Student: The target is ribosomal-protein-serine acetyltransferase from Bacillus, possibly just one domain of it: MTFQHRIGNIGYWIGEDAQGQGIVTKTVKCMTFAFAPEVDGFEIFCPVGHVRSERVAMKAGFQLDPNYQPKPAAAFLLKRYIRKLNH

The starting nanobody, numbered sequentially along its chain, is: QVQLVESGGGLVQPGGSLRLSCAASGFTISTSLMGWFRQDPGKEREFVAALATGVGVWAYADSVKGRFTISRDNAKNTLYLQMNNPKPEDTAVYYCARYVPSDTRGVVSVKTYWGQGTQVTVSS

Predicted starting complex, target first:
Amino acid sequence: MTFQHRIGNIGYWIGEDAQGQGIVTKTVKCMTFAFAPEVDGFEIFCPVGHVRSERVAMKAGFQLDPNYQPKPAAAFLLKRYIRKLNH
Amino acid sequence: QVQLVESGGGLVQPGGSLRLSCAASGFTISTSLMGWFRQDPGKEREFVAALATGVGVWAYADSVKGRFTISRDNAKNTLYLQMNNPKPEDTAVYYCARYVPSDTRGVVSVKTYWGQGTQVTVSS
């Protein structure tokens, strides 16, 4: 067992309108701010091609993880967005 | 006055289940950022799960994802943590929390309200 990173896994639903996307982005930012002392970083998994979910992640300060390899058993391909914290 | 009262802790066997409750008063959880945290004596408090009720945003610590589920009952103004397949390393005091973020002219601050905690012990 490795005592390594404490990572917060964030999920969300996005409504079809622009207000839903903006509220979700603001909420993700608030969560990351509020929980930063308790974790080493955060991650968001977005389905490939889900532009709205990826836009939320990018606007919340997450970056695409170029080294993430999708799980073979997943029902669909995912991208991993990460935000590391400097502690 | 804002109050958070946790209950439902106790002794549970590995592979069993336990549901924690957090009765909230003095505010409405349906529009709040709520969370569960845990702490062993002498260690830093650890994030477990969070829910922004009414917005459809949630978060889980990687160590509990797929085993624990955060939820709420708005009519009872109560937050829950369903603990499935607990492990000995899940032994801790579990705290309910409410986060009240504020953004005044670009200055972000957060006031946090904590419950008193409830002990969960997972037998080996």
């Amino acid at each position: 067992m490795t005592f390594q990173h404490r990572i917060g896994n964030i999920g969300y639903w996005i409504g079809e309108d622009a207000q839903g996307q903006g509220i979700v982005t603001k909420t993700v930012k608030c969560m990351t701010f509020a929980f930063a002392p308790e974790v080493d970083g955060f991650e968001i998994f977005c389905p490939v091609g889900h532009v709205r979910s990826e836009r939320v992640a990018m606007k919340a300060g997450f970056q695409l993880d170029p080294n993430y390899q999708p799980k073979p058993a997943a029902a669909f391909l995912l991208k991993r967005y990460i935000r590391k914290l400097n502690h | 006055q804002v109050q958070l009262v946790e209950s439902g802790g106790g002794l549970v066997q590995p592979g069993g289940s336990l549901r924690l409750s957090c009765a909230a008063s003095g505010f409405t959880i349906s529009t709040s950022l709520m969370g569960w945290f845990r702490q062993d004596p002498g260690k830093e408090r650890e994030f477990v799960a969070a829910l922004a009720t009414g917005v459809g945003v949630w978060a889980y610590a990687d160590s509990v994802k797929g085993r624990f589920t955060i939820s709420r009952d708005n009519a009872k103004n109560t937050l829950y943590l369903q603990m499935n397949n607990p492990k000995p390393e899940d032994t801790a005091v579990y705290y309910c929390a409410r986060y009240v973020p504020s953004d005044t002219r670009g200055v972000v601050s957060v006031k946090t309200y904590w419950g008193q905690g409830t002990q969960v012990t997972v037998s080996s």

Tutor: Every structure and outcome here is a computed prediction, with no binding measurement behind it.

Student: What do the binder mutations W58->T, R105->G and S109->T do?

Tutor: The design ranks far worse, with no reliable placement on the target. In the parent, CDR2's W58 makes a backbone hydrogen bond to target G11 and rests against G11 and Y12. The two CDR3 residues contribute little contact, so losing the large ring is a plausible cause.

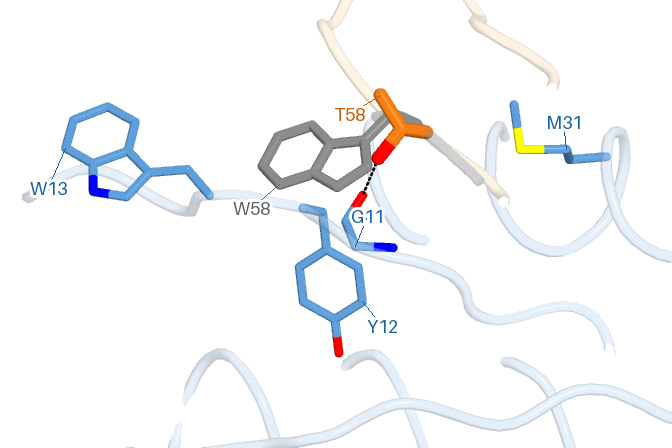
W58->T beside target G11, Y12 and W13, with the old side chain gray, the new one orange and target residues blue. The close-ups each come from a single predicted structure, whose polar contacts are dashed; the text counts only contacts that most of the models share.

Student: How about L33->G in CDR1, with A52->D and V57->T in CDR2?

Tutor: Predicted affinity falls sharply, and the docking becomes uncertain. L33 normally meets target M31 and F35, V57 meets Y12, V24, T27 and M31, and A52 grazes the same helix. Removing one hydrophobic side chain and making two others polar probably suits this greasy surface poorly.

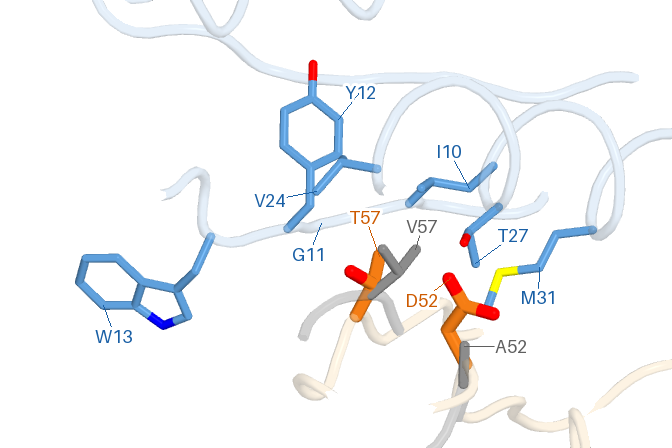
V57->T and A52->D, overlaid on the parent's pose, near target V24, T27 and M31.

Student: And L51->G, A52->S and S109->R?

Tutor: These are predicted to be very damaging, leaving no trustworthy pose. All three original residues only brush the target, so contacts explain little. Glycine at 51 might loosen the support for CDR2.

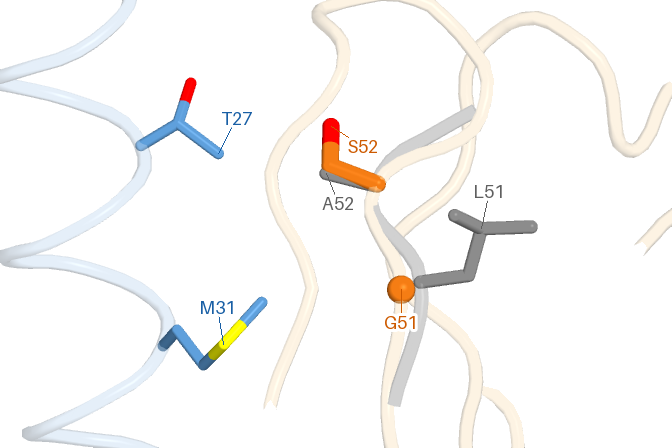
A52->S and L51->G near target T27 and M31.

Student: What happens with V55->A, G56->S and W58->Y in CDR2?

Tutor: The modelled interface deteriorates. Backbone bonds to target W13 and G11 survive, and S56 adds contact with W13. However, A55 loses valine's hold on target I23 and V24, and Y58 no longer reaches Y12, suggesting that the smaller side chains cover too little.

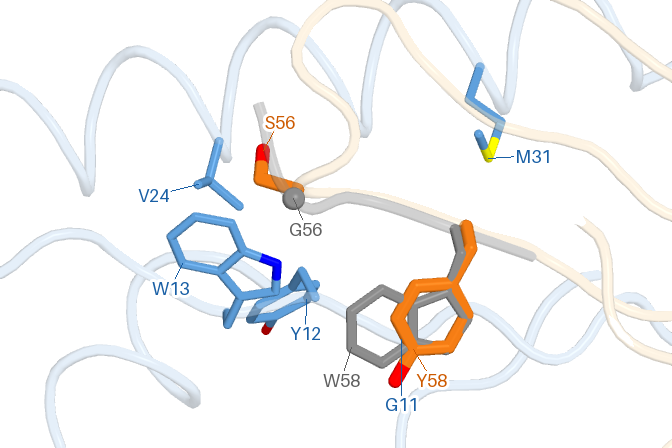
W58->Y and G56->S beside target G11, Y12 and W13.

Student: What of A52->L, V57->S and W58->R?

Tutor: They are predicted to weaken binding greatly, and no dependable complex emerges. Giving up both V57 and W58 for polar residues probably strips away CDR2's hydrophobic contact with the target's strand and helix.

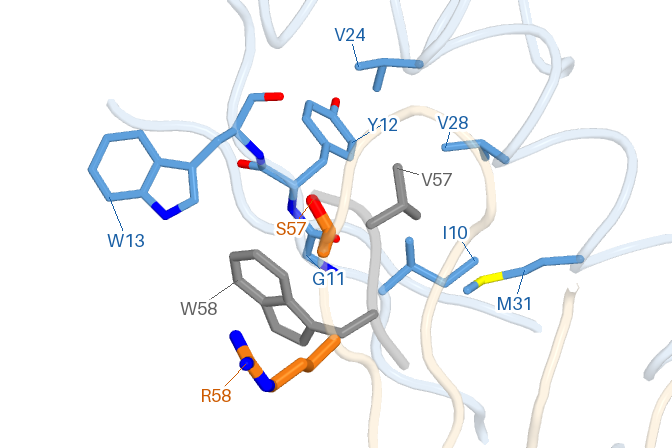
V57->S and W58->R, overlaid on the parent's pose, near target G11, Y12 and V24.

Student: Next come A52->Q and, in CDR3, Y99->K and S102->T.

Tutor: This design ranks far better and becomes the parent. K99 keeps tyrosine's contacts with target A34 and F35, adding a hydrogen bond to the A34 backbone and a salt bridge with E38. Lysine's carbon chain can lie along hydrophobic residues while its charged tip reaches an acid. Q52 now sits against target T27, and T102 makes no steady contact. The new polar bonds may explain the gain, though no mutation is tested alone.

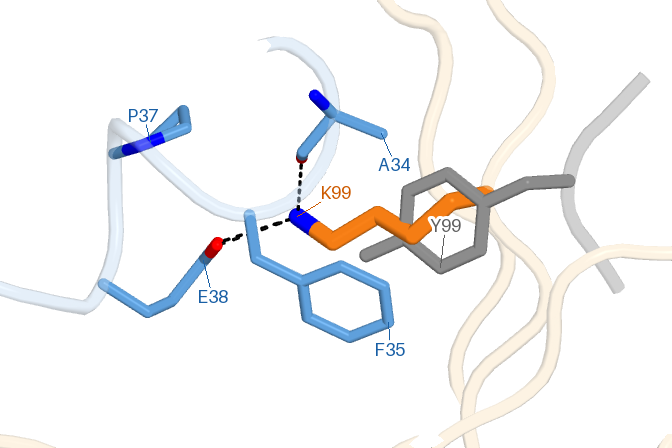
Y99->K beside target A34, F35 and E38.

Student: From there, what about L33->I, G56->E and S109->P?

Tutor: Predicted affinity falls. I33 trades target M31 for A34 while keeping F35, and E56 retains the backbone bond to W13. P109 makes no steady contact, and neighboring V108 loses target F33 as P101 picks it up. Leucine's shape may fit better, or proline may distort CDR3.

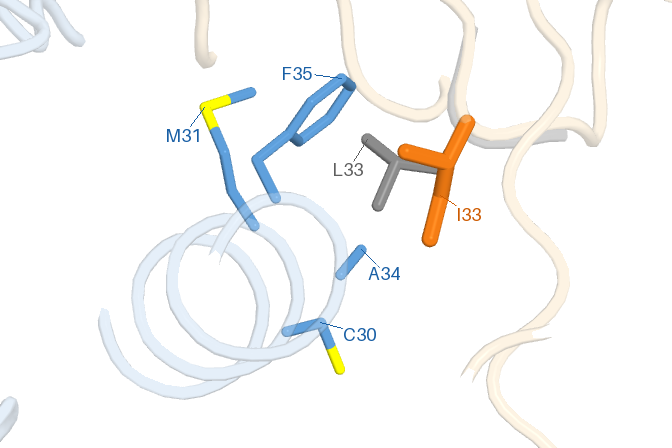
L33->I near target M31, A34 and F35.

Student: Suppose we take A50->L in CDR2 and V108->I in CDR3?

Tutor: The modelled interface deteriorates badly. I108 still meets target F33, and L50 adds F42 to alanine's contacts with M31 and F35. But the binder's framework F47 loses target F35, so leucine may be crowding a snug spot.

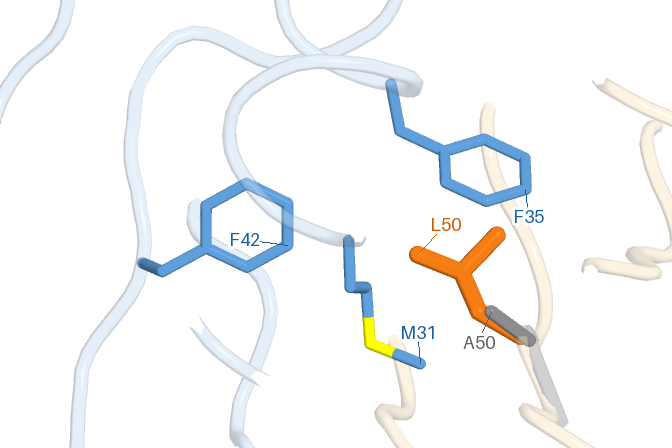
A50->L among target M31, F35 and F42.

Student: And A50->L together with L33->R and V57->A?

Tutor: It ranks far worse, without a convincing pose. All three positions touch target M31 in the parent. Adding charge, adding bulk and trimming a valine around one methionine probably spoils the fit.

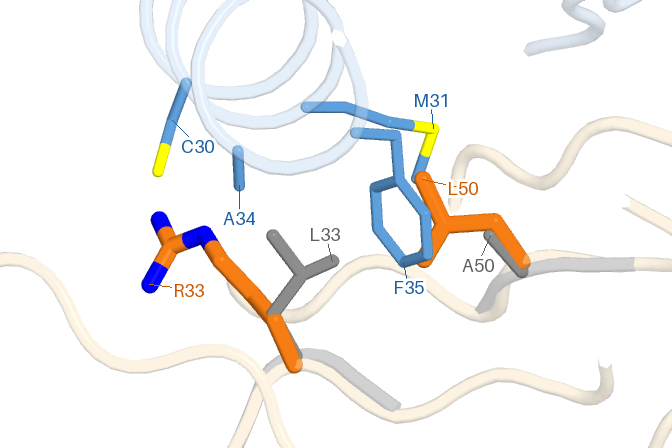
L33->R and A50->L, overlaid on the parent's pose, near target M31 and F35.

Student: What follows from G35->D in CDR1, with K99->W and V108->A?

Tutor: Predicted affinity drops steeply, and the binder's placement is unresolved. Tryptophan cannot replace lysine's salt bridge to target E38, and alanine offers target F33 less surface. Aspartate also puts a charge where glycine skims target F35. Any of these could contribute.

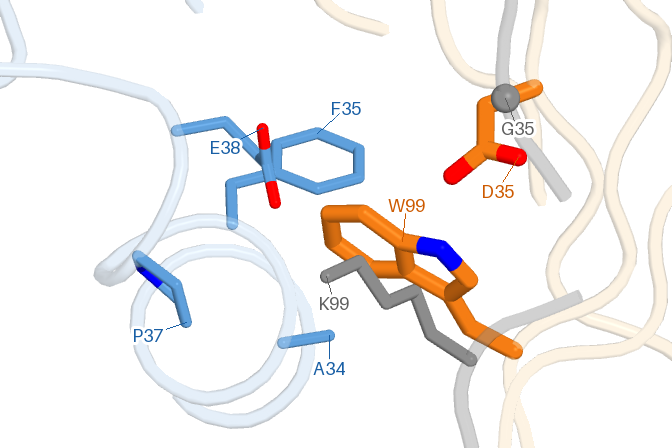
K99->W and G35->D near target A34, F35 and E38.

Student: How do P101->V, V108->L and V110->T fare in CDR3?

Tutor: The modelled interface improves, and all three carry forward. Proline reaches only target C30, whereas V101 spans C30, F33 and A34. L108 maintains contact with F33, while T110 keeps A34 but gives up F33. Valine's broader coverage of the helix is a likely contributor.

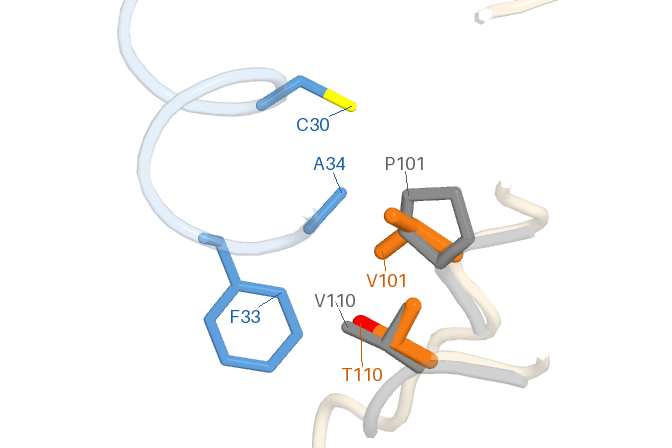
P101->V and V110->T beside target C30, F33 and A34.

Student: What about G56->S, V57->D and L108->E?

Tutor: The combination is predicted to be severely damaging. D57 hydrogen-bonds to target T27 and touches Y12, but loses valine's contacts with V24, V28 and M31. S56 lacks the backbone bond to W13, and E108 lies against target F33. Placing acids on hydrophobic surfaces probably costs more than one new bond repays.

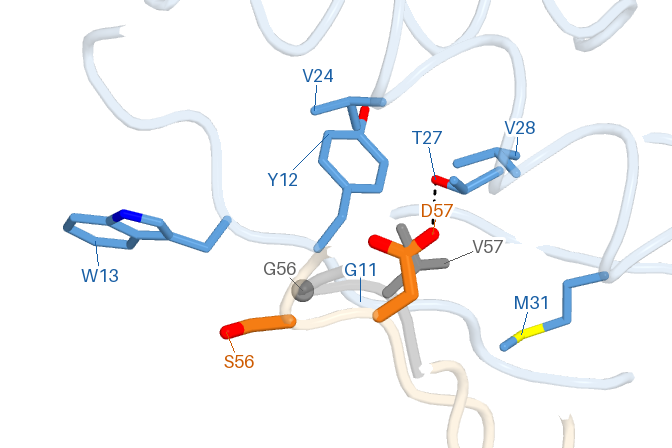
V57->D and G56->S near target Y12, W13 and T27.

Student: And Q52->D, V57->A and A59->F, all in CDR2?

Tutor: That ranks worse. D52 keeps target T27 and adds M31, while F59 spreads from I10 to G8, N9, M31, F35, V39 and F42. Yet A57 only skims the target, and binder K65 loses its hydrogen bond to target N9. The bulky ring may displace its neighbors, so more contacts need not mean a better fit.

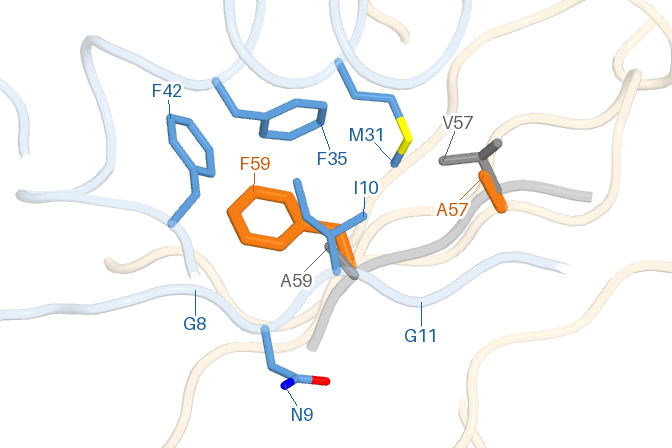
A59->F and V57->A near target N9, I10, M31 and F42.

Student: What do V101->A and L108->F do?

Tutor: They are predicted to weaken binding. F108 meets target F33 just as leucine does, but A101 loses F33 and only grazes C30 and A34. This supports the idea that position 101 needs enough bulk to cover the helix.

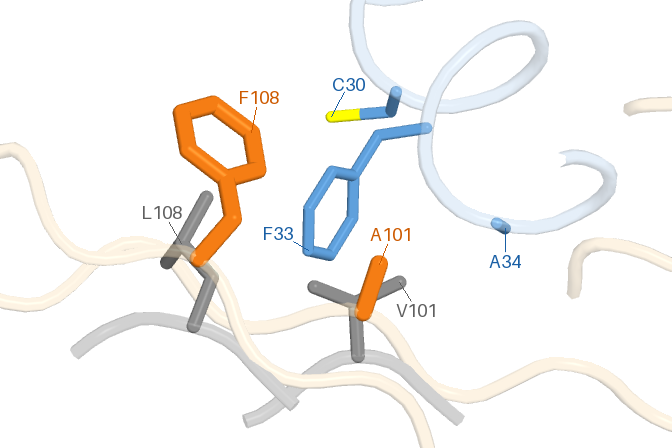
V101->A and L108->F beside target C30, F33 and A34.

Student: How about L33->Y and A59->T?

Tutor: The modelled interface deteriorates. Y33 keeps target M31 and gains T27 and C30, but leaves F35, while binder V101 loses C30. T59 adds target G8, N9 and F42 to I10. Tyrosine may be intruding on V101's space, though threonine could share the blame.

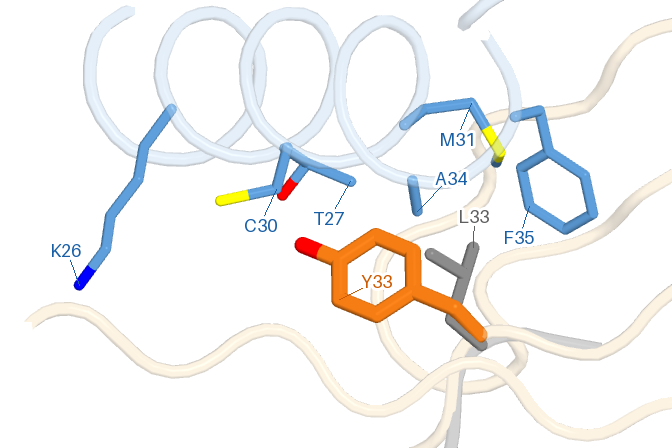
L33->Y near target T27, C30, M31 and F35.

Student: And T53->G with G56->R in CDR2?

Tutor: Predicted affinity rises, and both are kept. R56 preserves the backbone bond to target W13 and also lies against that residue, a contact binder W58 gives up. Arginine can pair favorably with aromatic rings, which may help. Position 53 has no steady contact before or after, but glycine could alter the loop's shape.

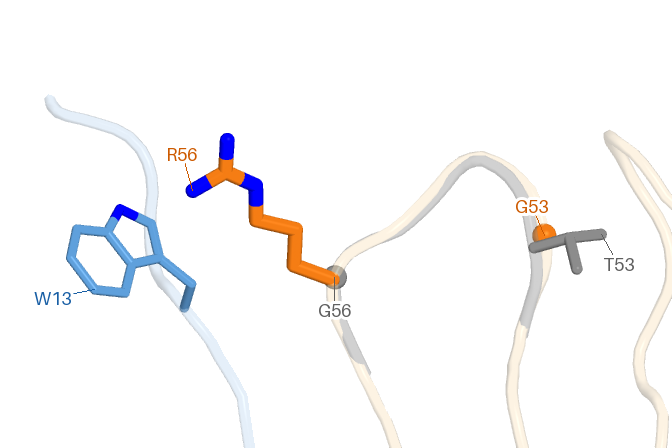
G56->R and T53->G with target W13.

Student: Which design is best overall?

Tutor: The one from this round, which ranks far better than the start and has a confidently predicted interface. It carries A52->Q, T53->G, G56->R, Y99->K, P101->V, S102->T, V108->L and V110->T: QVQLVESGGGLVQPGGSLRLSCAASGFTISTSLMGWFRQDPGKEREFVAALQGGVRVWAYADSVKGRFTISRDNAKNTLYLQMNNPKPEDTAVYYCARKVVTDTRGVLSTKTYWGQGTQVTVSS

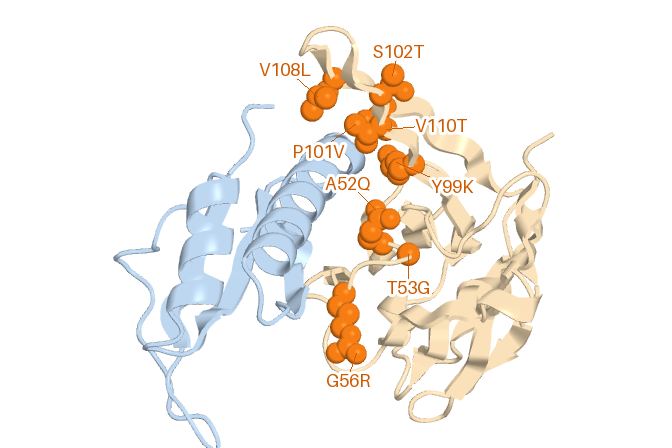
The final complex, with the target pale blue, the binder pale orange and side chains that differ from the start as orange spheres.

Student: So what does this target want from a binder?

Tutor: The predictions favor backbone pairing along its strand, with binder R56, W58 and Y60 bonding to target W13, G11 and N9. A large aromatic at 58 and arginine at 56 suit that edge. Along the target's helix, they favor moderately sized hydrophobic residues: V55 and V57 toward I23 through M31, L33 on M31 and F35, and V101 and L108 around F33. Binder Q52 and T110 flank these, and framework F37 and F47 help cover target F35. Charges fit where they have partners, as with binder K99 at target E38 and binder E44 at target R6.

The predictions argue against enlarging binder A50 or A59, shrinking V55, V57, W58 or V101, replacing L33, and putting acids against the hydrophobic helix. Since mutations always come in groups, each single-position preference remains an inference.